# Reshaping a nanobody against a TetR-family repressor

A lone tyrosine sits among small alanines on one helix of this target, offering a broad aromatic surface to anything that docks there. The protein is the TetR/AcrR family transcriptional repressor of the nem operon, and the site is a helical face where hydrophobic residues lie between glutamates and glutamines. The binder is a 113-residue nanobody.

Target sequence: MRASHAANVIEVDAFYAHFASKQELQEAAVAYGQAVSLGRVQRCDTKKGKRSYADQYLSPWHRDNPGDGCTMAALGQEVARSTPELKGVFEQGLEEYLSAMGGNWKEAIFQTAAMIGGVVLARAVQDPQFSDEILMSVRQKLS

Starting nanobody: DVQLVESGGGLVQPGGSLRLSCAASESLSSIRVMAWYRQGPGEQRELVAVIAKKGGAVYADSVKGRFTISRDNAKNMVYLLMSNLRPEDTAVYYCNRLNKEPWGQGTQVTVSS

A model of the two together, with the target as the first chain:
């Protein structure tokens, strides 16, 4: 009884410590990735620069390198299934990103959703020609 | 808006250490994520480290293993312990809530013999 009770307490503590630490690391990682993306958008302070950003976003390189790309495109669905805390971190980063896109708020939402959706779809299809077509089609519509 | 006051910078020799501090005007208990940035001469401001509310932290590759970010939510303080400093760490250091206006004045770190 006593040894079994002490082991149960230790296991529960270790689980909570691990879970809390892992979740907090995920929050920091999402925030970090979004801050990097925000910096890229902020450095594009002209309309021509914003168009160039969209072209780079909807590129074969970004499609093929999810670990080096936009956190929102790589992790958005996983965040959607996660805790309110992680969603809050993602939400804060998204709001800052949309503000940095500038201009009309609703247009920024549309462009961001289109860019994310384009990359997500282009990553998901098997045929490379169809994948390229997805990227090009979204890019042309945003121009 | 949260006002942020950075301090603890100075002149230090290569290999040395400094501890930067950031005092926040609002309770950090309500702020999910805090960060340190730096801006070298003629350079763009770059992210150095991020810390979540309860201590999970992520670092830029250039400082990983040498810098430690921490926060004391009760004292409304964020810290950056910098060790094994190099000349390329010379910059004005800022704390922030992830690229959100307003920015503080920053604190100058100069690594030089």
């Amino acid at each position: 009884m006593r040894a079994s009770h002490a082991a149960n307490v230790i296991e529960v503590d270790a689980f909570y410590a691990h879970f809390a630490s892992k979740q907090e690391l995920q929050e920091a990682a999402v925030a970090y990735g979004q801050a990097v993306s925000l910096g890229r958008v902020q450095r594009c302070d002209t309309k021509k620069g914003k168009r160039s950003y969209a072209d780079q976003y909807l590129s074969p390189w970004h499609r093929d390198n999810p670990g080096d790309g936009c956190t929102m495109a790589a992790l958005g669905q996983e965040v959607a299934r996660s805790t309110p805390e992680l969603k809050g971190v993602f939400e804060q980063g998204l709001e800052e990103y949309l503000s940095a896109m500038g201009g009309n708020w609703k247009e920024a939402i549309f462009q961001t959703a289109a860019m994310i959706g384009g990359v997500v779809l282009a990553r998901a299809v098997q045929d490379p020609q169809f994948s390229d077509e997805i990227l090009m089609s979204v890019r042309q519509k945003l121009s | 808006d949260v006002q942020l006051v950075e301090s603890g910078g100075g002149l230090v020799q290569p290999g040395g250490s400094l501890r930067l501090s950031c005092a926040a005007s609002e309770s950090l208990s309500s702020i999910r994520v805090m960060a340190w940035y730096r801006q070298g001469p003629g350079e763009q401001r770059e992210l150095v480290a991020v810390i979540a509310k309860k201590g999970g932290a992520v670092y830029a590759d250039s400082v990983k293993g040498r810098f430690t970010i921490s926060r004391d939510n009760a004292k409304n303080m964020v810290y950056l312990l910098m060790s094994n400093l190099r000349p390329e760490d010379t910059a004005v250091y800022y704390c922030n809530r992830l690229n959100k206006e307003p920015w503080g004045q920053g604190t100058q770190v100069t690594v030089s013999s």

Every structure and outcome here is computed, so binding is predicted rather than measured. Residues are numbered sequentially along each chain, without an antibody numbering scheme.

At the start, the nanobody's L47 and V58 lie against that tyrosine, the target's Y32, as does V50. CDR1 reaches the target's G88 and V89, CDR2 meets E24, and CDR3 touches A31, L38, Q42 and E96. Each variant makes one substitution in the running best, which is initially the starting design.

## R32T

R32T ranks about level with the starting design. The nanobody's R32, in CDR1, rests on the target's G88 and V89. Threonine is shorter and uncharged, but the variant has no reliable modelled pose, so its contacts are unknown and the tie deserves caution. Arginine stays.

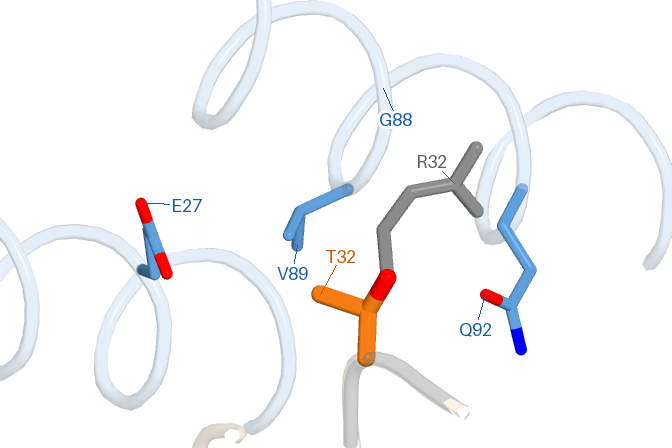
R32T laid onto the earlier design's pose, with the old side chain in gray, the new one in orange and the target's E27, G88, V89 and Q92 in blue. In every panel, a dashed line is a polar contact in that particular model; the text follows the consensus of the predictions, so the two can differ.

## R97K

In CDR3, R97K is predicted to be neutral. Both side chains are positive, and both only graze the target's Q92. Nearby, the nanobody's L98 gains contact with Q92, while hydrogen bonds to the target's R43 and Y32 and some packing on Q42 disappear. The shuffle brings no net benefit, and R97 is retained.

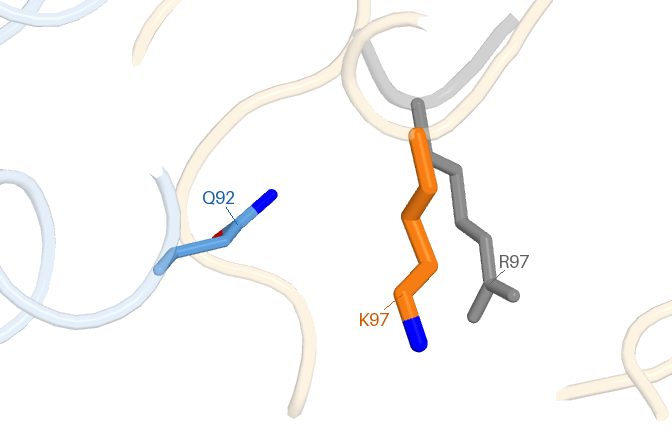
R97K beside the target's Q92.

## Y59P

Predicted binding hardly changes with Y59P. This CDR2 tyrosine only brushes the target's Y32, whereas the proline variant forms a backbone hydrogen bond to the target's H5. CDR1 gains backbone bonds to the target's Q92, but bonds to R43 and E24 are lost. These changes may offset each other, and the starting design remains the running best.

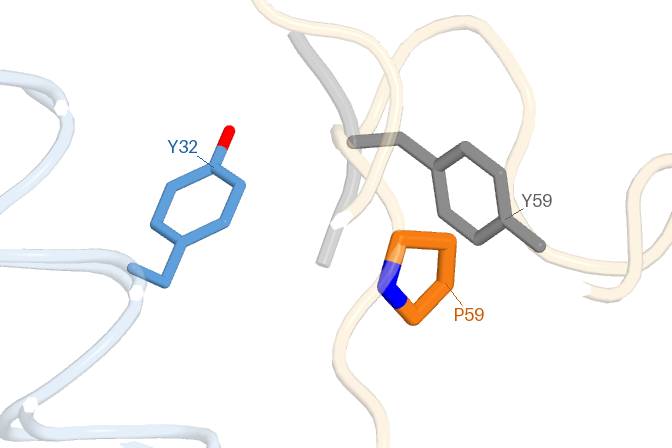
Y59P near the target's Y32.

## L98E

L98E ranks lower than the starting design. The CDR3 leucine packs against the target's A31, and with glutamate there the model cannot place the nanobody confidently. A plausible reading is that a carboxylate is poorly suited to a spot beside an alanine methyl group, where it would shed water without finding a partner. Leucine is kept.

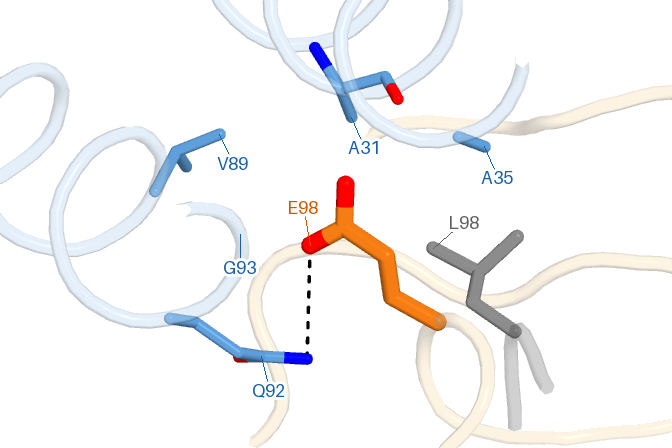
L98E with the target's A31, A35, V89, Q92 and G93.

## V58A

V58A is expected to help, and becomes the running best. In CDR2, valine touches the target's A28, A29 and Y32, while alanine keeps A28 and Y32 and gives up A29.

Other contacts shift too. The nanobody's V33 now packs on the target's Q92 and forms a backbone hydrogen bond with it, V50 moves from A28 to A31, and K54 and G55 lose contacts with E24. The smaller side chain may let the nanobody settle more comfortably against the helix, since a branched valine can act as a spacer where a methyl group is enough.

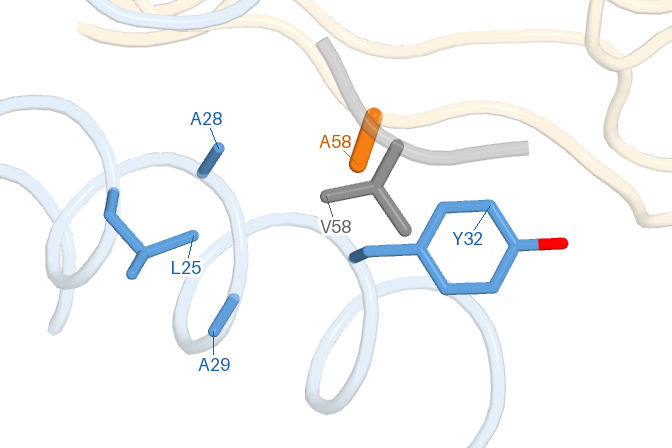
V58A facing the target's L25, A28, A29 and Y32.

## V50M

Predicted binding is far weaker with V50M. The CDR2 valine now lies against the target's A31 and Y32, and the methionine variant yields no trustworthy pose. Both residues are hydrophobic, so shape is the likelier problem: a longer chain may not fit where the two proteins approach so closely. V50 stays.

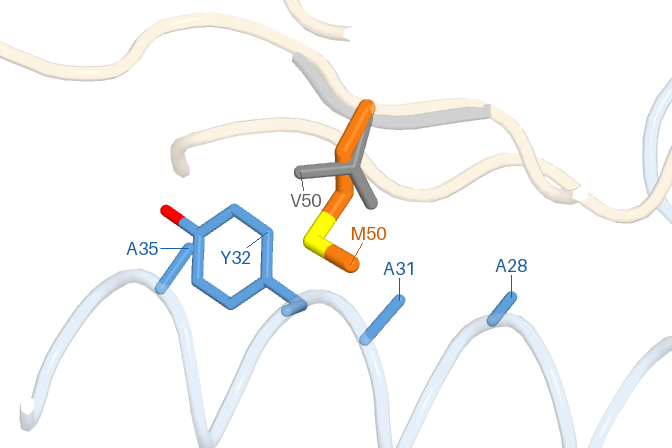
V50M laid onto the earlier design's pose, with the target's A28, A31, Y32 and A35.

## G56L

G56L is predicted to be strongly deleterious. The CDR2 glycine only skims the target's E24 and A28, and with leucine the docking becomes uncertain. Glycine takes little room and permits backbone angles that other residues resist, so leucine may crowd the helix, distort the loop, or both. The substitution is dropped.

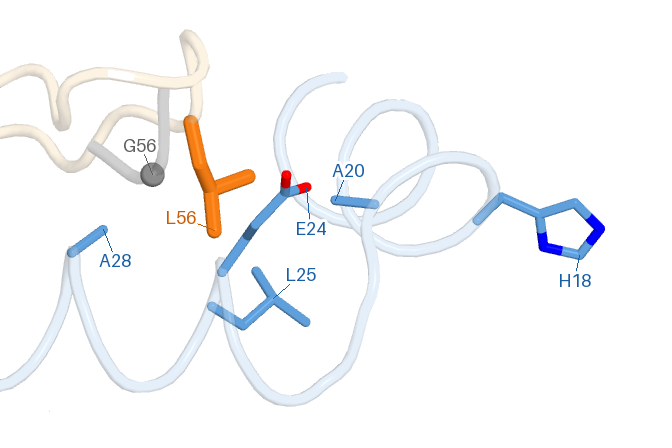
G56L near the target's H18, A20, E24, L25 and A28.

## N99S

N99S ranks higher and joins V58A in the running best. In CDR3, asparagine packs on the target's L38 and Q42 and hydrogen-bonds to Q42 through both backbone and side chain. Serine preserves that bonding and the L38 contact, losing only the packing on Q42. The contacts do not clearly explain the gain, though a compact hydroxyl may satisfy the glutamine with less crowding.

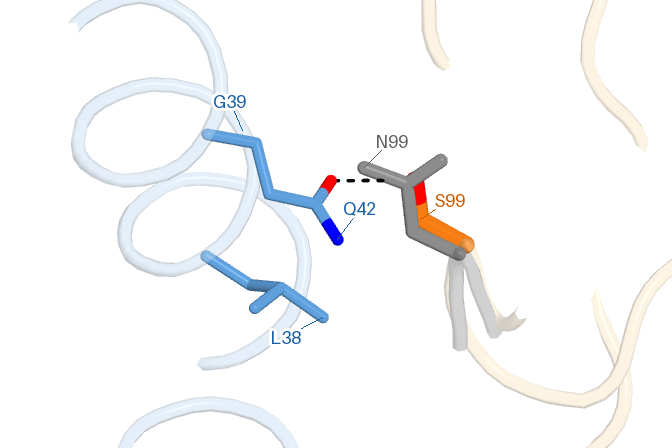
N99S alongside the target's L38, G39 and Q42.

## A52V

With A52V, predicted binding is stronger, so the running best takes up this substitution as well. The CDR2 alanine scarcely reaches the target's E27 and V89, whereas valine packs against E27. Even a glutamate has a nonpolar stem, and the added methyl groups probably fill space beside it.

The charged residues also change partners. The nanobody's K54 gives up a salt bridge with the target's E85 and packs on E24, while the nanobody's R32 takes over the bridge to E85. This rearrangement may contribute too.

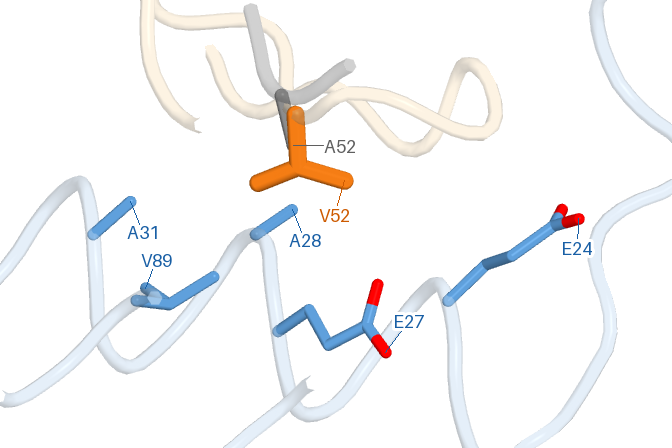
A52V among the target's E24, E27, A28, A31 and V89.

## L98A

L98A is expected to hurt. In the running best, this CDR3 leucine sits against the target's A35 and Q92, while alanine makes only glancing contact with L38 and E96. The nanobody's R97 gains a salt bridge to E96, and K100 stops packing on it. The new charge pair apparently cannot make up for the lost packing, and leucine stays.

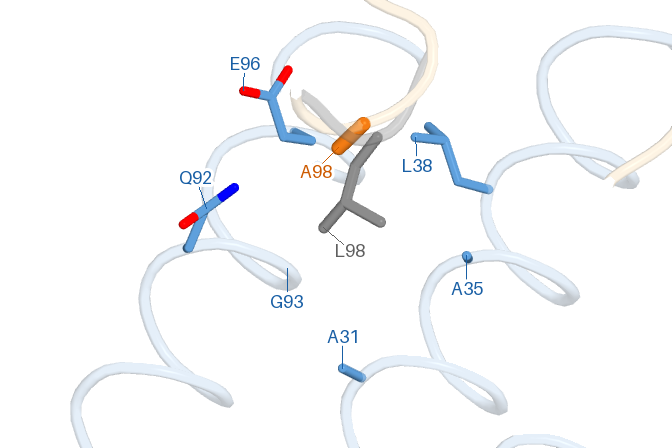
L98A with the target's A31, A35, L38, Q92, G93 and E96.

## Y59L

Y59L makes no appreciable difference to the ranking. Leucine, like the tyrosine it replaces, lies at the fringe of the target's Y32, and nothing shifts elsewhere. Together with the proline result, this suggests that the interface depends little on this side chain. The running best keeps Y59.

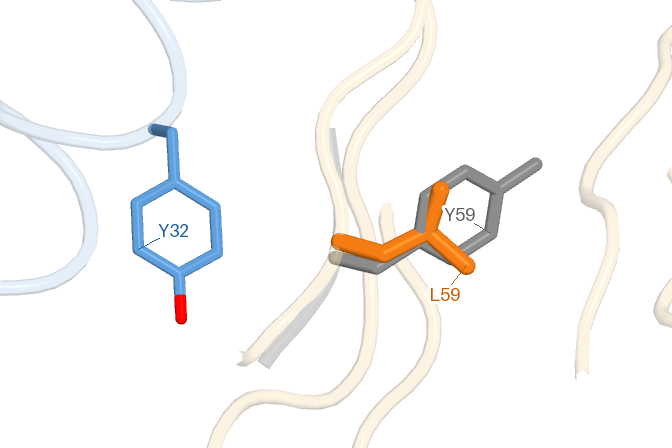
Y59L next to the target's Y32.

## L98F

L98F is predicted to be deleterious and is not carried forward. Phenylalanine keeps leucine's contacts with the target's A35 and Q92 and extends to A31, G93 and E96. That wider reach does not explain the decline. Perhaps a rigid, flat ring fits less comfortably between these helices than a branched aliphatic chain. Touching more of the target need not mean fitting it better.

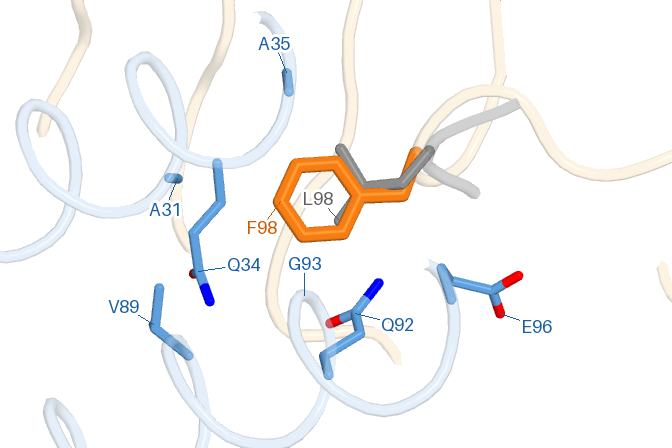
L98F amid the target's A31, Q34, A35, V89, Q92, G93 and E96.

## R32K

R32K leaves predicted binding about where it was. Lysine keeps this CDR1 position's packing on the target's G88 and V89 and its backbone hydrogen bond to Q92, but lacks arginine's salt bridge with E85. That bridge therefore seems to add little, as is common for charge pairs exposed to water. R32 remains in place.

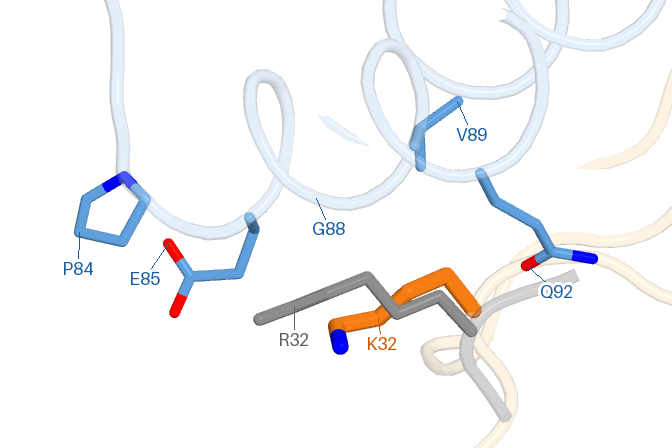
R32K with the target's P84, E85, G88, V89 and Q92.

## S99E

The S99E variant ranks lower than the running best. Glutamate packs on the target's L38 and Q42 but loses the hydrogen bonds that serine makes to Q42. Asparagine made those bonds and still ranked below serine, so the position seems to favor hydrogen bonding from a small, uncharged residue. S99 is retained.

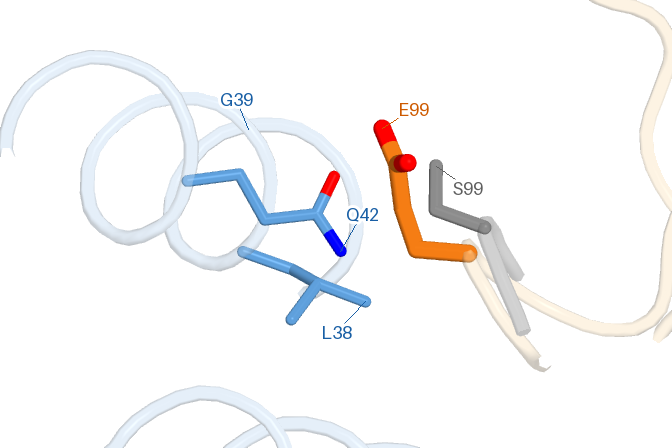
S99E beside the target's L38, G39 and Q42.

## L98N

Predicted binding weakens with L98N. Asparagine is close to leucine in size but polar, and it leaves the target's A35 and Q92 to pack on L38 and E96, with a hydrogen bond to E96. That bond does not appear to repay the lost fit. With glutamate, alanine and phenylalanine also ranking lower, both hydrophobicity and shape seem to matter, and L98 stays.

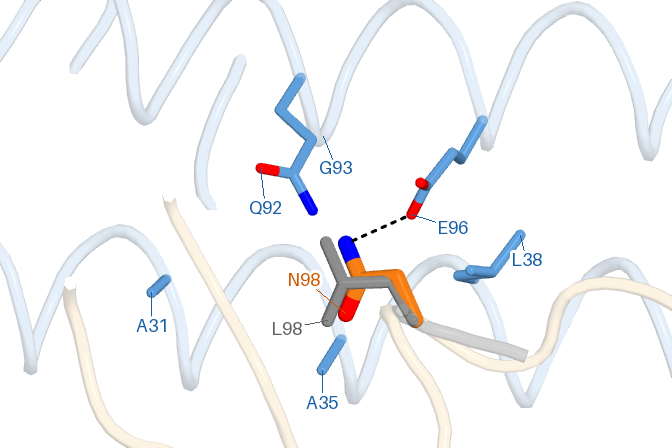
L98N with the target's A31, A35, L38, Q92, G93 and E96.

## R97G

R97G is expected to hurt binding and is set aside. Arginine only lightly touches the target's Q92 and E96, and glycine still grazes Q92. The larger change is in CDR1, where the nanobody's V33 loses its packing on the target's V89 and Q92 and its backbone bond to Q92. Since lysine was tolerated earlier, a long, positive side chain here may support the neighboring loops in a way that flexible glycine cannot.

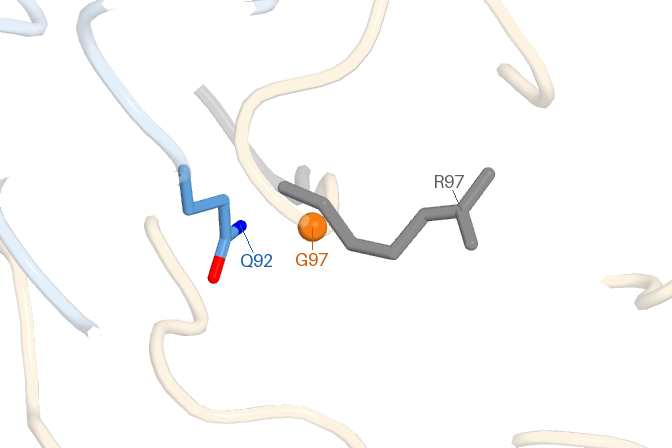
R97G near the target's Q92.

## V50W

V50W ranks far lower than the running best. Tryptophan puts a bulky double ring where valine nestles against the target's A31 and Y32, and no dependable pose emerges. Methionine fared similarly, which suggests that this position has little room to spare. Valine is kept.

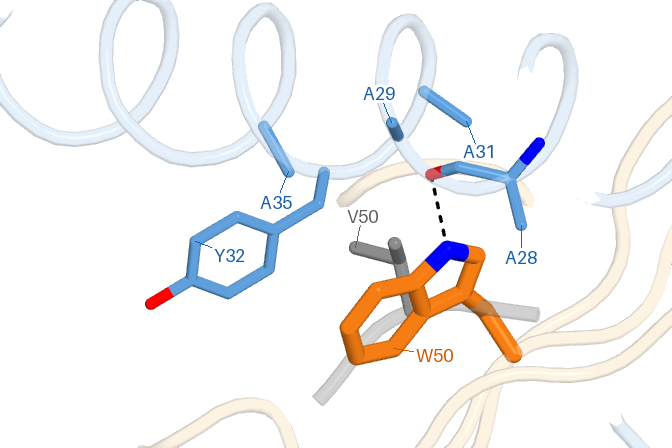
V50W facing the target's A28, A29, A31, Y32 and A35.

## What this target wants from a binder

The best design overall is A52V/V58A/N99S. It ranks far higher than the starting nanobody, and its interface is predicted with confidence.

Final nanobody: DVQLVESGGGLVQPGGSLRLSCAASESLSSIRVMAWYRQGPGEQRELVAVIVKKGGAAYADSVKGRFTISRDNAKNMVYLLMSNLRPEDTAVYYCNRLSKEPWGQGTQVTVSS

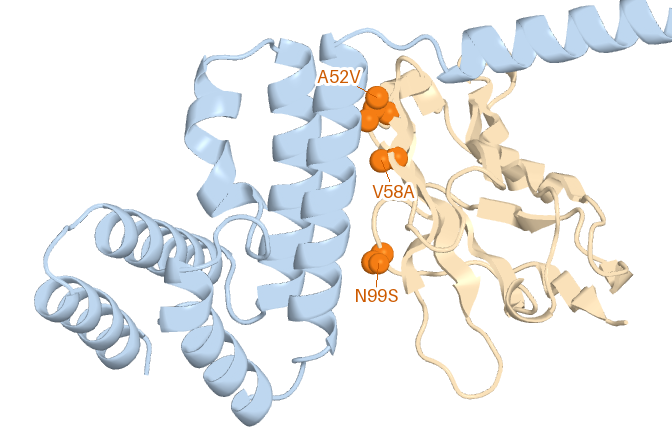
The whole final complex, with the target in pale blue, the nanobody in pale orange and the side chains that differ from the start as orange spheres.

The predictions favor a close fit of small and medium aliphatic side chains along the target's helix from E27 to A35. On the nanobody, that means alanine at 58 against A28 and Y32, valine at 50 against A31 and Y32, and valine at 52 against E27. Leucine at 98, between the target's A35 and Q92, is preferred to every alternative tried. The nanobody's L47 and V33 extend this modelled surface, though neither was varied.

Around that core, the predictions favor a small hydrogen-bonding serine at nanobody position 99 for the target's Q42, glycine at 56, and arginine or lysine at 97. The nanobody's K100 pairs with the target's E96, but its contribution is untested. Positions 32 and 59 appear more permissive.

The changes they disfavor in the nanobody are extra bulk at 50 or 56, glutamate at 98 or 99, a smaller, polar or aromatic replacement for L98, and glycine at 97. On this surface, matching each side chain to the available space is predicted to matter more than adding contacts or salt bridges.